# Minibinder mutations against a bacterial esterase

The target was a bacterial esterase, or possibly one domain of it, and the binder was a 70-residue miniprotein with two helices joined by a loop. All structures and binding outcomes described here came from computational prediction, and none was measured.

Target sequence: MKFIFYNLLIILVTLTSCSNASQPNDPIPEHETFKIQSKQVGEERVINVWTPENYKTGKDSLPVMYMADGGIKEDFPHIANTLAKLIKENKIKPLILVGIENTQRRRDLTGFTEVAKDKEIAPVVGGSEKFRAFIKEELFPEINKRYRTTTEKSIIGESASGLFVMETFFLTPEMFDNYIAFDPSLWWNNHYLVRTAKEHLAKFPSTEKRIWFAGSKAEDVSPFTKELAEILKAKNLTNIKWNFSDEPKEKHTTIFRATKEKAIIWTLNKTE

Starting binder sequence: GKEQIEELKRMEASMDRDYREFMMKYEYFLEDMAKGGTQQHVKAFLRILIKFQKEMNRKFLAYLKKMLEL

Structure prediction before any mutation:
Amino acid sequence: MKFIFYNLLIILVTLTSCSNASQPNDPIPEHETFKIQSKQVGEERVINVWTPENYKTGKDSLPVMYMADGGIKEDFPHIANTLAKLIKENKIKPLILVGIENTQRRRDLTGFTEVAKDKEIAPVVGGSEKFRAFIKEELFPEINKRYRTTTEKSIIGESASGLFVMETFFLTPEMFDNYIAFDPSLWWNNHYLVRTAKEHLAKFPSTEKRIWFAGSKAEDVSPFTKELAEILKAKNLTNIKWNFSDEPKEKHTTIFRATKEKAIIWTLNKTE
Amino acid sequence: GKEQIEELKRMEASMDRDYREFMMKYEYFLEDMAKGGTQQHVKAFLRILIKFQKEMNRKFLAYLKKMLEL
């Protein structure tokens, strides 16, 4: 019975794959757009920037939150609208949102992998080192030139972008002060980041860092986010403020929107 | 017998694992298409689909043949 269903489901998946490429309907907030000819990635990158109400008429320098999946047809609108809401409600302080529009998402957001099955998911993978260099060496200076910014930087992302957030936290923690990840693809490269977390934490810098991450019921995510939380708990580094949100009632496709407000509030509304 | 029933259960578990692995890749494909996916992403997914369909058909036929031995 269910095995006949597998073959029928493949037919349905084929039909839905051809027709189900629709985008979410999020209002697009007022924002600015510019382009960078990236030497690190070797292509033009579109950058979307949202600033809060009264930024253009004020003189304050603001912290910056960065995001991949940052095109206007991607996650930039719903994150910008969420930030606007939370600022208006006085739940977080004003900040600037910088979205990096995708070109080759899996290339940019995943690290090296020796796992053949990982390489099947997308045309190109494993370019996160160059994407991180683009952000640090090309994007940060351009944002600081164009906008009044403080030195405080945050990064937010889900799934492959959540993997990139976690990779940056463990490998180059000095790049950001605050890290927010939703259902990070920790299964990548045989859960490499989890396997090596203790070694990277042993070399972790002494500056204060904050990390919030969440795991849905997804079988390829749930065990690894839980294991990572246990590693952080056991290491108990006083300069890492961390929060793990176990979300067994959420799916991979629902967890970002279901938990983004509490993640942003906890991460940015610092108490101490 | 008992041994044949256990082999059928292992064959079912193998097909279930392939199905779950395929569905995970399908979700990632839909995510990529929603977030700036290209014609190259469609081609990569079609290769995954062909591979899955071929292997699932092979395993399902083997399963049916085993059931005939009962």

The site included a largely hydrophobic helical stretch near the target's N-terminus, from Phe3 to Ser17. It also took in a charged region around Asp69, Asp75, Arg105, Arg106 and Glu158, the segment from Lys117 to Pro123, and loops bearing Trp187, Asp220 and His252.

Mutations always refer to the binder. Each variant was made from and compared with the parent sequence, meaning the best design up to that point.

## K25R

K25R made the modelled interaction stronger. In the binder's first helix, Lys25 had formed a salt bridge with target Glu120. Arginine kept that bridge and added a hydrogen bond to the backbone of target Lys117, probably because its guanidinium group can donate hydrogen bonds in several directions. This variant became the parent sequence.

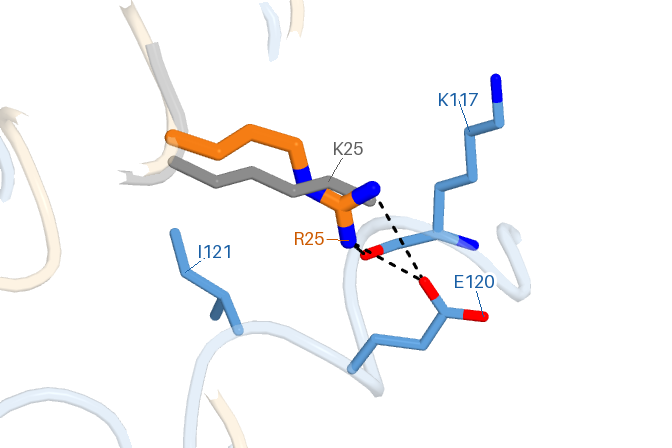
K25R beside target Lys117, Glu120 and Ile121, with the old side chain in gray, the new one in orange and target residues in blue. These views use one predicted model apiece and draw its polar contacts as dashes; the text goes by what most predictions agree on, which may be fewer bonds.

## Q40E

Q40E left predicted binding essentially unchanged. Gln40, early in the binder's second helix, rested against target Pro123, and the similarly shaped glutamate did the same. Its added charge found no partner, and the mutation was not kept.

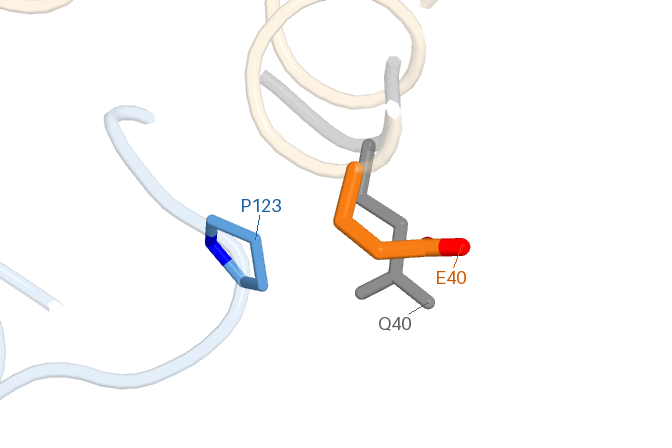
Q40E with target Pro123.

## E21K

With E21K, the modelled interaction was about as strong as before. Reversing this charge on the first helix removed a salt bridge to target Lys117, and the new lysine made no lasting contact. Binder Arg25 also lost its bridge to target Glu120. Neither pairing appeared essential in this setting, and the parent sequence was retained.

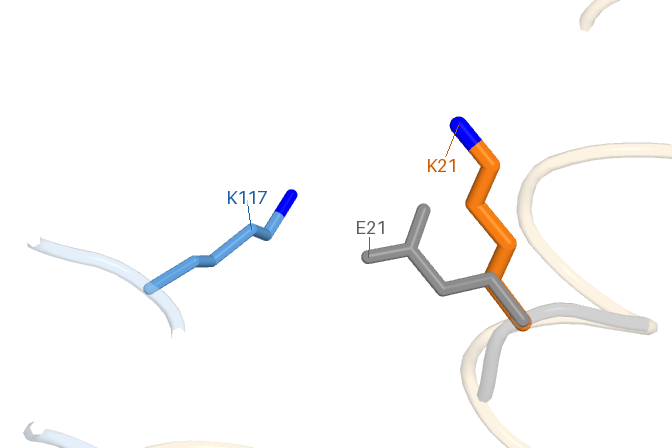
E21K with target Lys117.

## I48T/Q53F

The predicted effect of I48T/Q53F, both in the second helix, was negative. Binder Ile48 had packed against target Glu120, whereas the smaller threonine hydrogen-bonded to that residue's backbone. Binder Gln53 had hydrogen-bonded to target Asn7 and touched Ile10, but phenylalanine held neither contact. The bond from binder Arg25 to the target's Lys117 backbone also disappeared. Either mutation could have been responsible, and both were dropped.

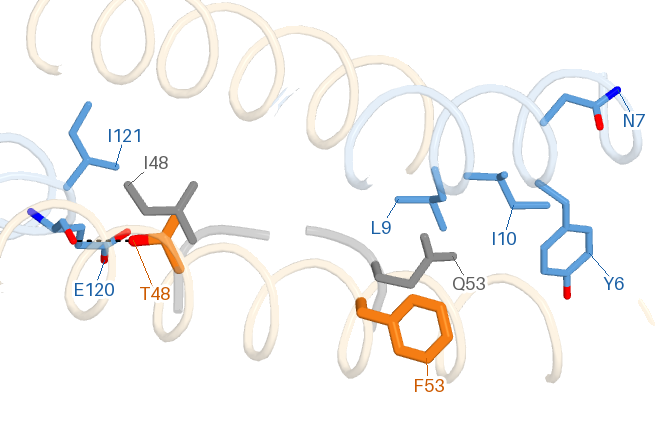
I48T/Q53F with target residues including Asn7, Ile10 and Glu120.

## Y19N

Y19N made no appreciable difference to predicted binding. The ring of Tyr19, in the binder's first helix, had lain against target Tyr6 and Leu9, while asparagine had no steady partner. Hydrogen bonds from binder Asp16, Tyr26 and Gln53 to target Tyr6, Thr16 and Asn7, respectively, were lost too. The contacts did not explain why this cost so little. The parent sequence stayed in place.

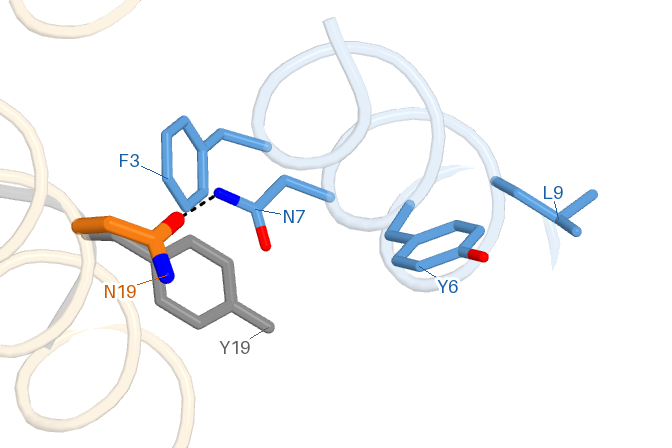
Y19N with target Phe3, Tyr6, Asn7 and Leu9.

## E21Y/K35Y

The E21Y/K35Y variant was expected to be a weaker binder. Binder Tyr21 only grazed target Lys117, giving up the salt bridge. In the binder's loop, Lys35 had formed salt bridges with target Asp69, Asp75 and Glu158. Tyrosine packed in that region and hydrogen-bonded to Asp75, but offered no positive charge. The binder shifted, losing polar contacts with target Tyr6, Asn7 and Glu120.

Since E21K had been tolerated, the loss of Lys35 was the likelier cause, although it was not tested alone. The pair was discarded.

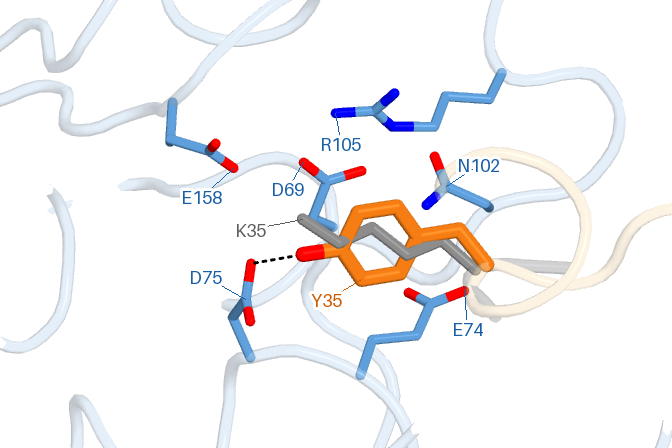
K35Y with target residues including Asp69, Asp75 and Glu158.

## K35T/Q53E

K35T/Q53E had a strongly negative predicted effect. No reliable binding arrangement emerged, so the new contacts could not be read. A short, neutral threonine could not have replaced binder Lys35's salt bridges to the target's acidic cluster, while Q53E put a charge where glutamine had met target Asn7 and Ile10. Both may have contributed, and neither was carried forward.

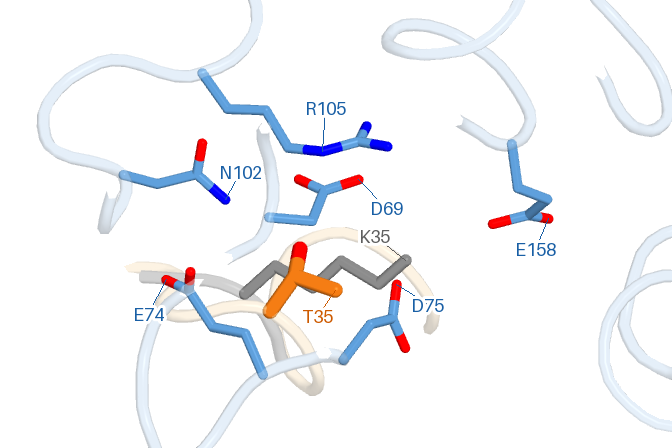
K35T with target residues including Asp69, Asp75, Arg105 and Glu158.

## E27V

E27V strengthened the modelled interaction. Glu27, in the binder's first helix, had pressed against target His252 and Thr253 without forming a salt bridge. Valine scarcely reached them, and binder Gln53 lost its packing on target Ile10. The gain therefore did not come from an evident new contact, and may have reflected removal of a poorly compensated charge from the interface. The parent sequence now carried K25R/E27V.

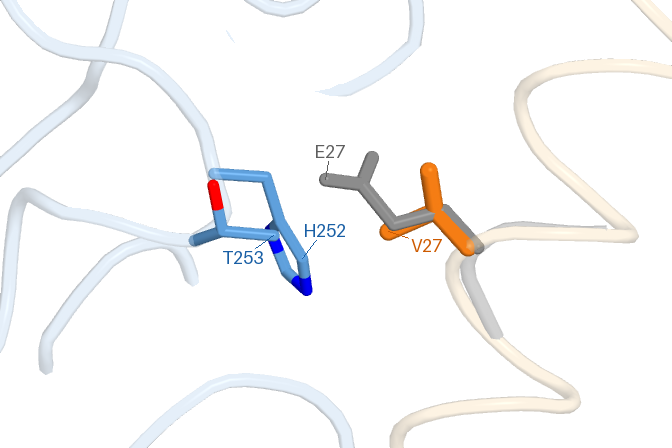
E27V with target His252 and Thr253.

## D32Y

Predicted binding became much weaker with D32Y. Asp32, near the end of the binder's first helix, had formed salt bridges with target Arg105 and Arg106. Tyrosine packed against both arginines and target Ala122 but could not balance their charge. The binder's second helix gained packing on target Ile121 and Ala122, while binder Glu12, Tyr28 and Glu31 lost packing on target Phe3, Ile121 and Arg105, respectively. This single mutation suggested that the arginines favored a compact acidic partner, and it was rejected.

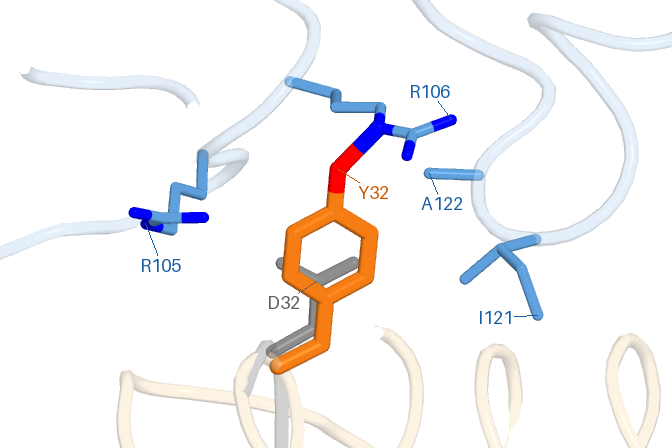
D32Y with target Arg105, Arg106, Ile121 and Ala122.

## E21D/R25I

E21D/R25I weakened the modelled interaction. Binder Asp21 preserved the salt bridge to target Lys117, though not the packing. Binder Ile25, lacking a polar side chain, lost both the bridge to target Glu120 and the bond to the Lys117 backbone. Elsewhere, binder Arg20 parted from target Glu219 and binder Tyr28 from target Ile121, while packing appeared at target Ile10 and Ala122. The earlier single mutations pointed toward position 25 as the probable cause. Neither change was kept.

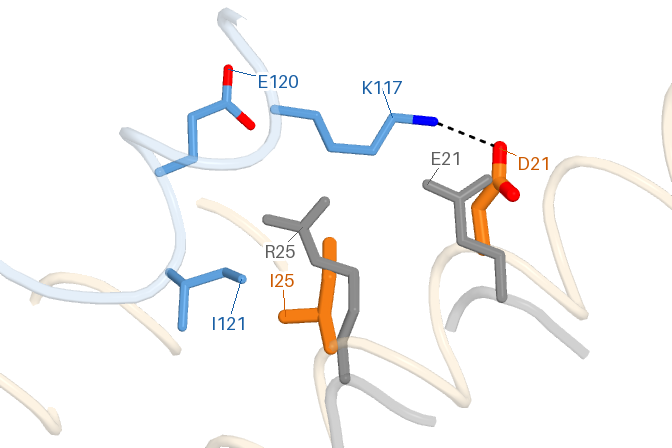
E21D/R25I with target Lys117, Glu120 and Ile121.

## E21L/D32R

E21L/D32R was expected to be a far weaker binder. The prediction did not settle on a dependable complex. Leucine could not form binder Glu21's bridge to target Lys117, and replacing binder Asp32 with arginine would have set a positive charge against target Arg105 and Arg106. Repulsion was a plausible explanation, consistent with D32Y, but this pair did not isolate it. The variant was set aside.

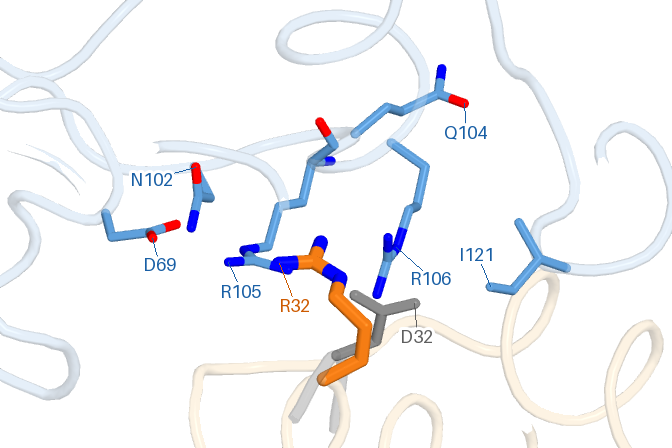
D32R laid onto the earlier design's pose, with target residues including Arg105 and Arg106.

## D16W/F29L

For D16W/F29L, both in the first helix, the predicted effect was sharply negative. Binder Asp16 had hydrogen-bonded to target Tyr6, whereas the bulky tryptophan found no stable contact. At binder position 29, phenylalanine had touched target Ser17, and leucine met target Ile121 instead. Binder Glu12, Tyr19 and Tyr28 lost packing on target Phe3, Tyr6 and Ile121, respectively. The helix may have seated less well, though the mutations' roles could not be separated. Both were dropped.

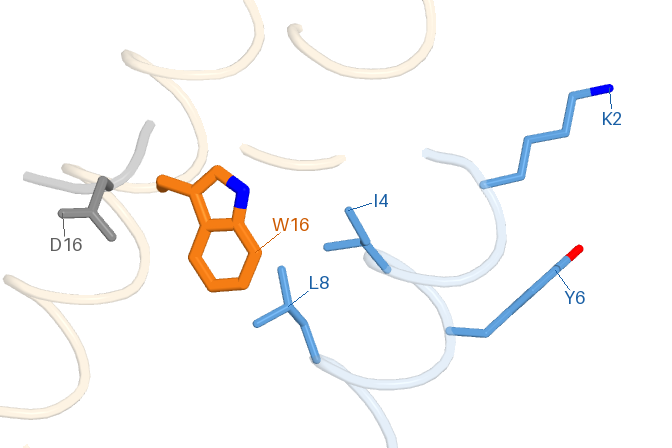
D16W with target Lys2, Ile4, Tyr6 and Leu8.

## Y26L/A44M

The modelled interaction got weaker with Y26L/A44M. In the binder's first helix, Leu26 still packed on target Val13 but lacked tyrosine's hydrogen bond to target Thr16. In the second, Met44 extended alanine's contact with target Ala122 to Glu120 and Pro123. Binder Leu30 and Met56 also gained packing on target Ser17 and Phe3. The lost hydrogen bond or crowding by methionine might have outweighed these additions, and the pair was not retained.

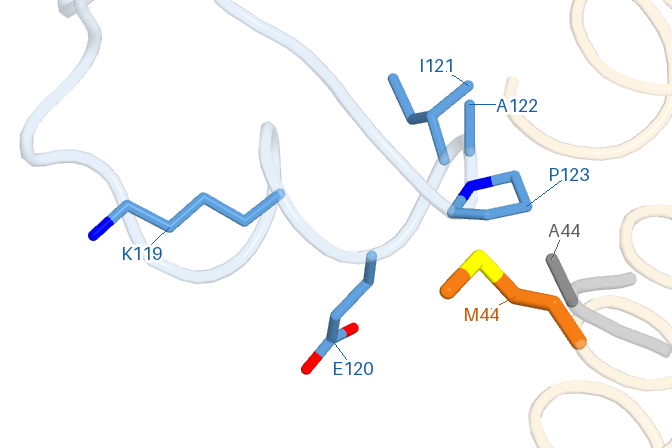
A44M with target residues including Glu120, Ala122 and Pro123.

## Q40Y

Q40Y had a negative predicted effect. Tyrosine kept binder Gln40's contact with target Pro123 and added packing and a hydrogen bond with target Gln104. Binder Gln53 also regained contact with target Ile10. These contacts did not account for the decline, although the tolerance of Q40E suggested that the ring's bulk was unwelcome. Glutamine was kept.

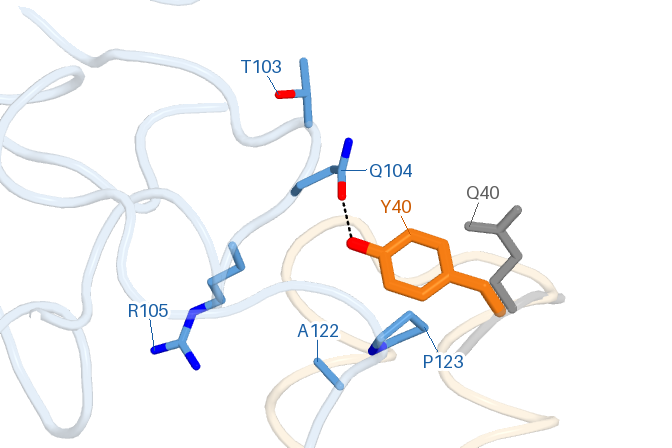
Q40Y with target residues including Gln104 and Pro123.

## Q39E/H41N

The Q39E/H41N variant was expected to be a stronger binder. Near the start of the binder's second helix, position 39 made no steady target contact as either glutamine or glutamate. Binder His41 had packed on target Pro123, while the smaller asparagine only brushed it and Ala122. Reduced crowding or a more stable helix start was possible, but the contacts gave no clear explanation, and neither mutation could be credited alone. Both were adopted.

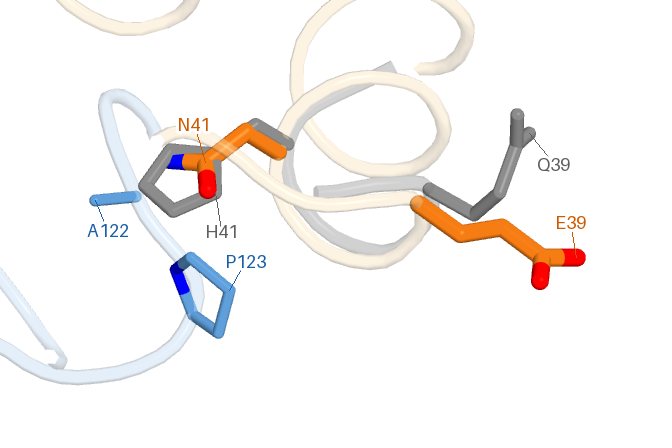
Q39E/H41N with target Ala122 and Pro123.

## The resulting design

The best design was K25R/E27V/Q39E/H41N. It had a confidently modelled interface and was predicted to bind much more strongly than the starting design.

Final binder sequence: GKEQIEELKRMEASMDRDYREFMMRYVYFLEDMAKGGTEQNVKAFLRILIKFQKEMNRKFLAYLKKMLEL

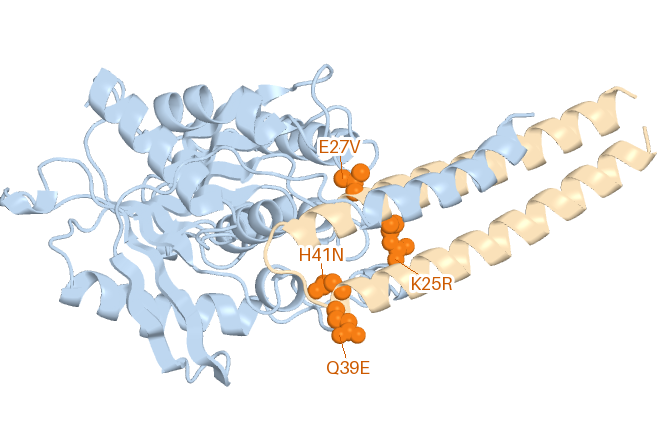
The final complex, with the target in pale blue, the binder in pale orange and side chains that differ from the start as orange spheres.

## What the predictions favored

The predictions favored matched charges. The clearest case was a small acid at binder position 32, facing target Arg105 and Arg106 alongside binder Glu31. Lysine at binder position 35 appeared to suit target Asp69, Asp75 and Glu158, although that evidence came from double mutants. Arginine was preferred to lysine at binder position 25, by target Lys117 and Glu120, and valine to glutamate at position 27, by target His252.

Binder Tyr28 packed among target Ile121, Trp187 and His252, and binder Met15, Phe52, Met56, Phe60 and Tyr63 covered the target's N-terminal helix, but these positions were never varied. Binder positions 19 and 21 each tolerated a substitution that removed their contacts, and Glu39 with Asn41 was favored as a pair.

The predictions argued against removing the charges at binder positions 25, 32 and 35, and against tyrosine at position 40. Added bulk at positions 16, 44 and 53 was also suspect, though tested only in pairs. Extra packing did not by itself bring stronger predicted binding.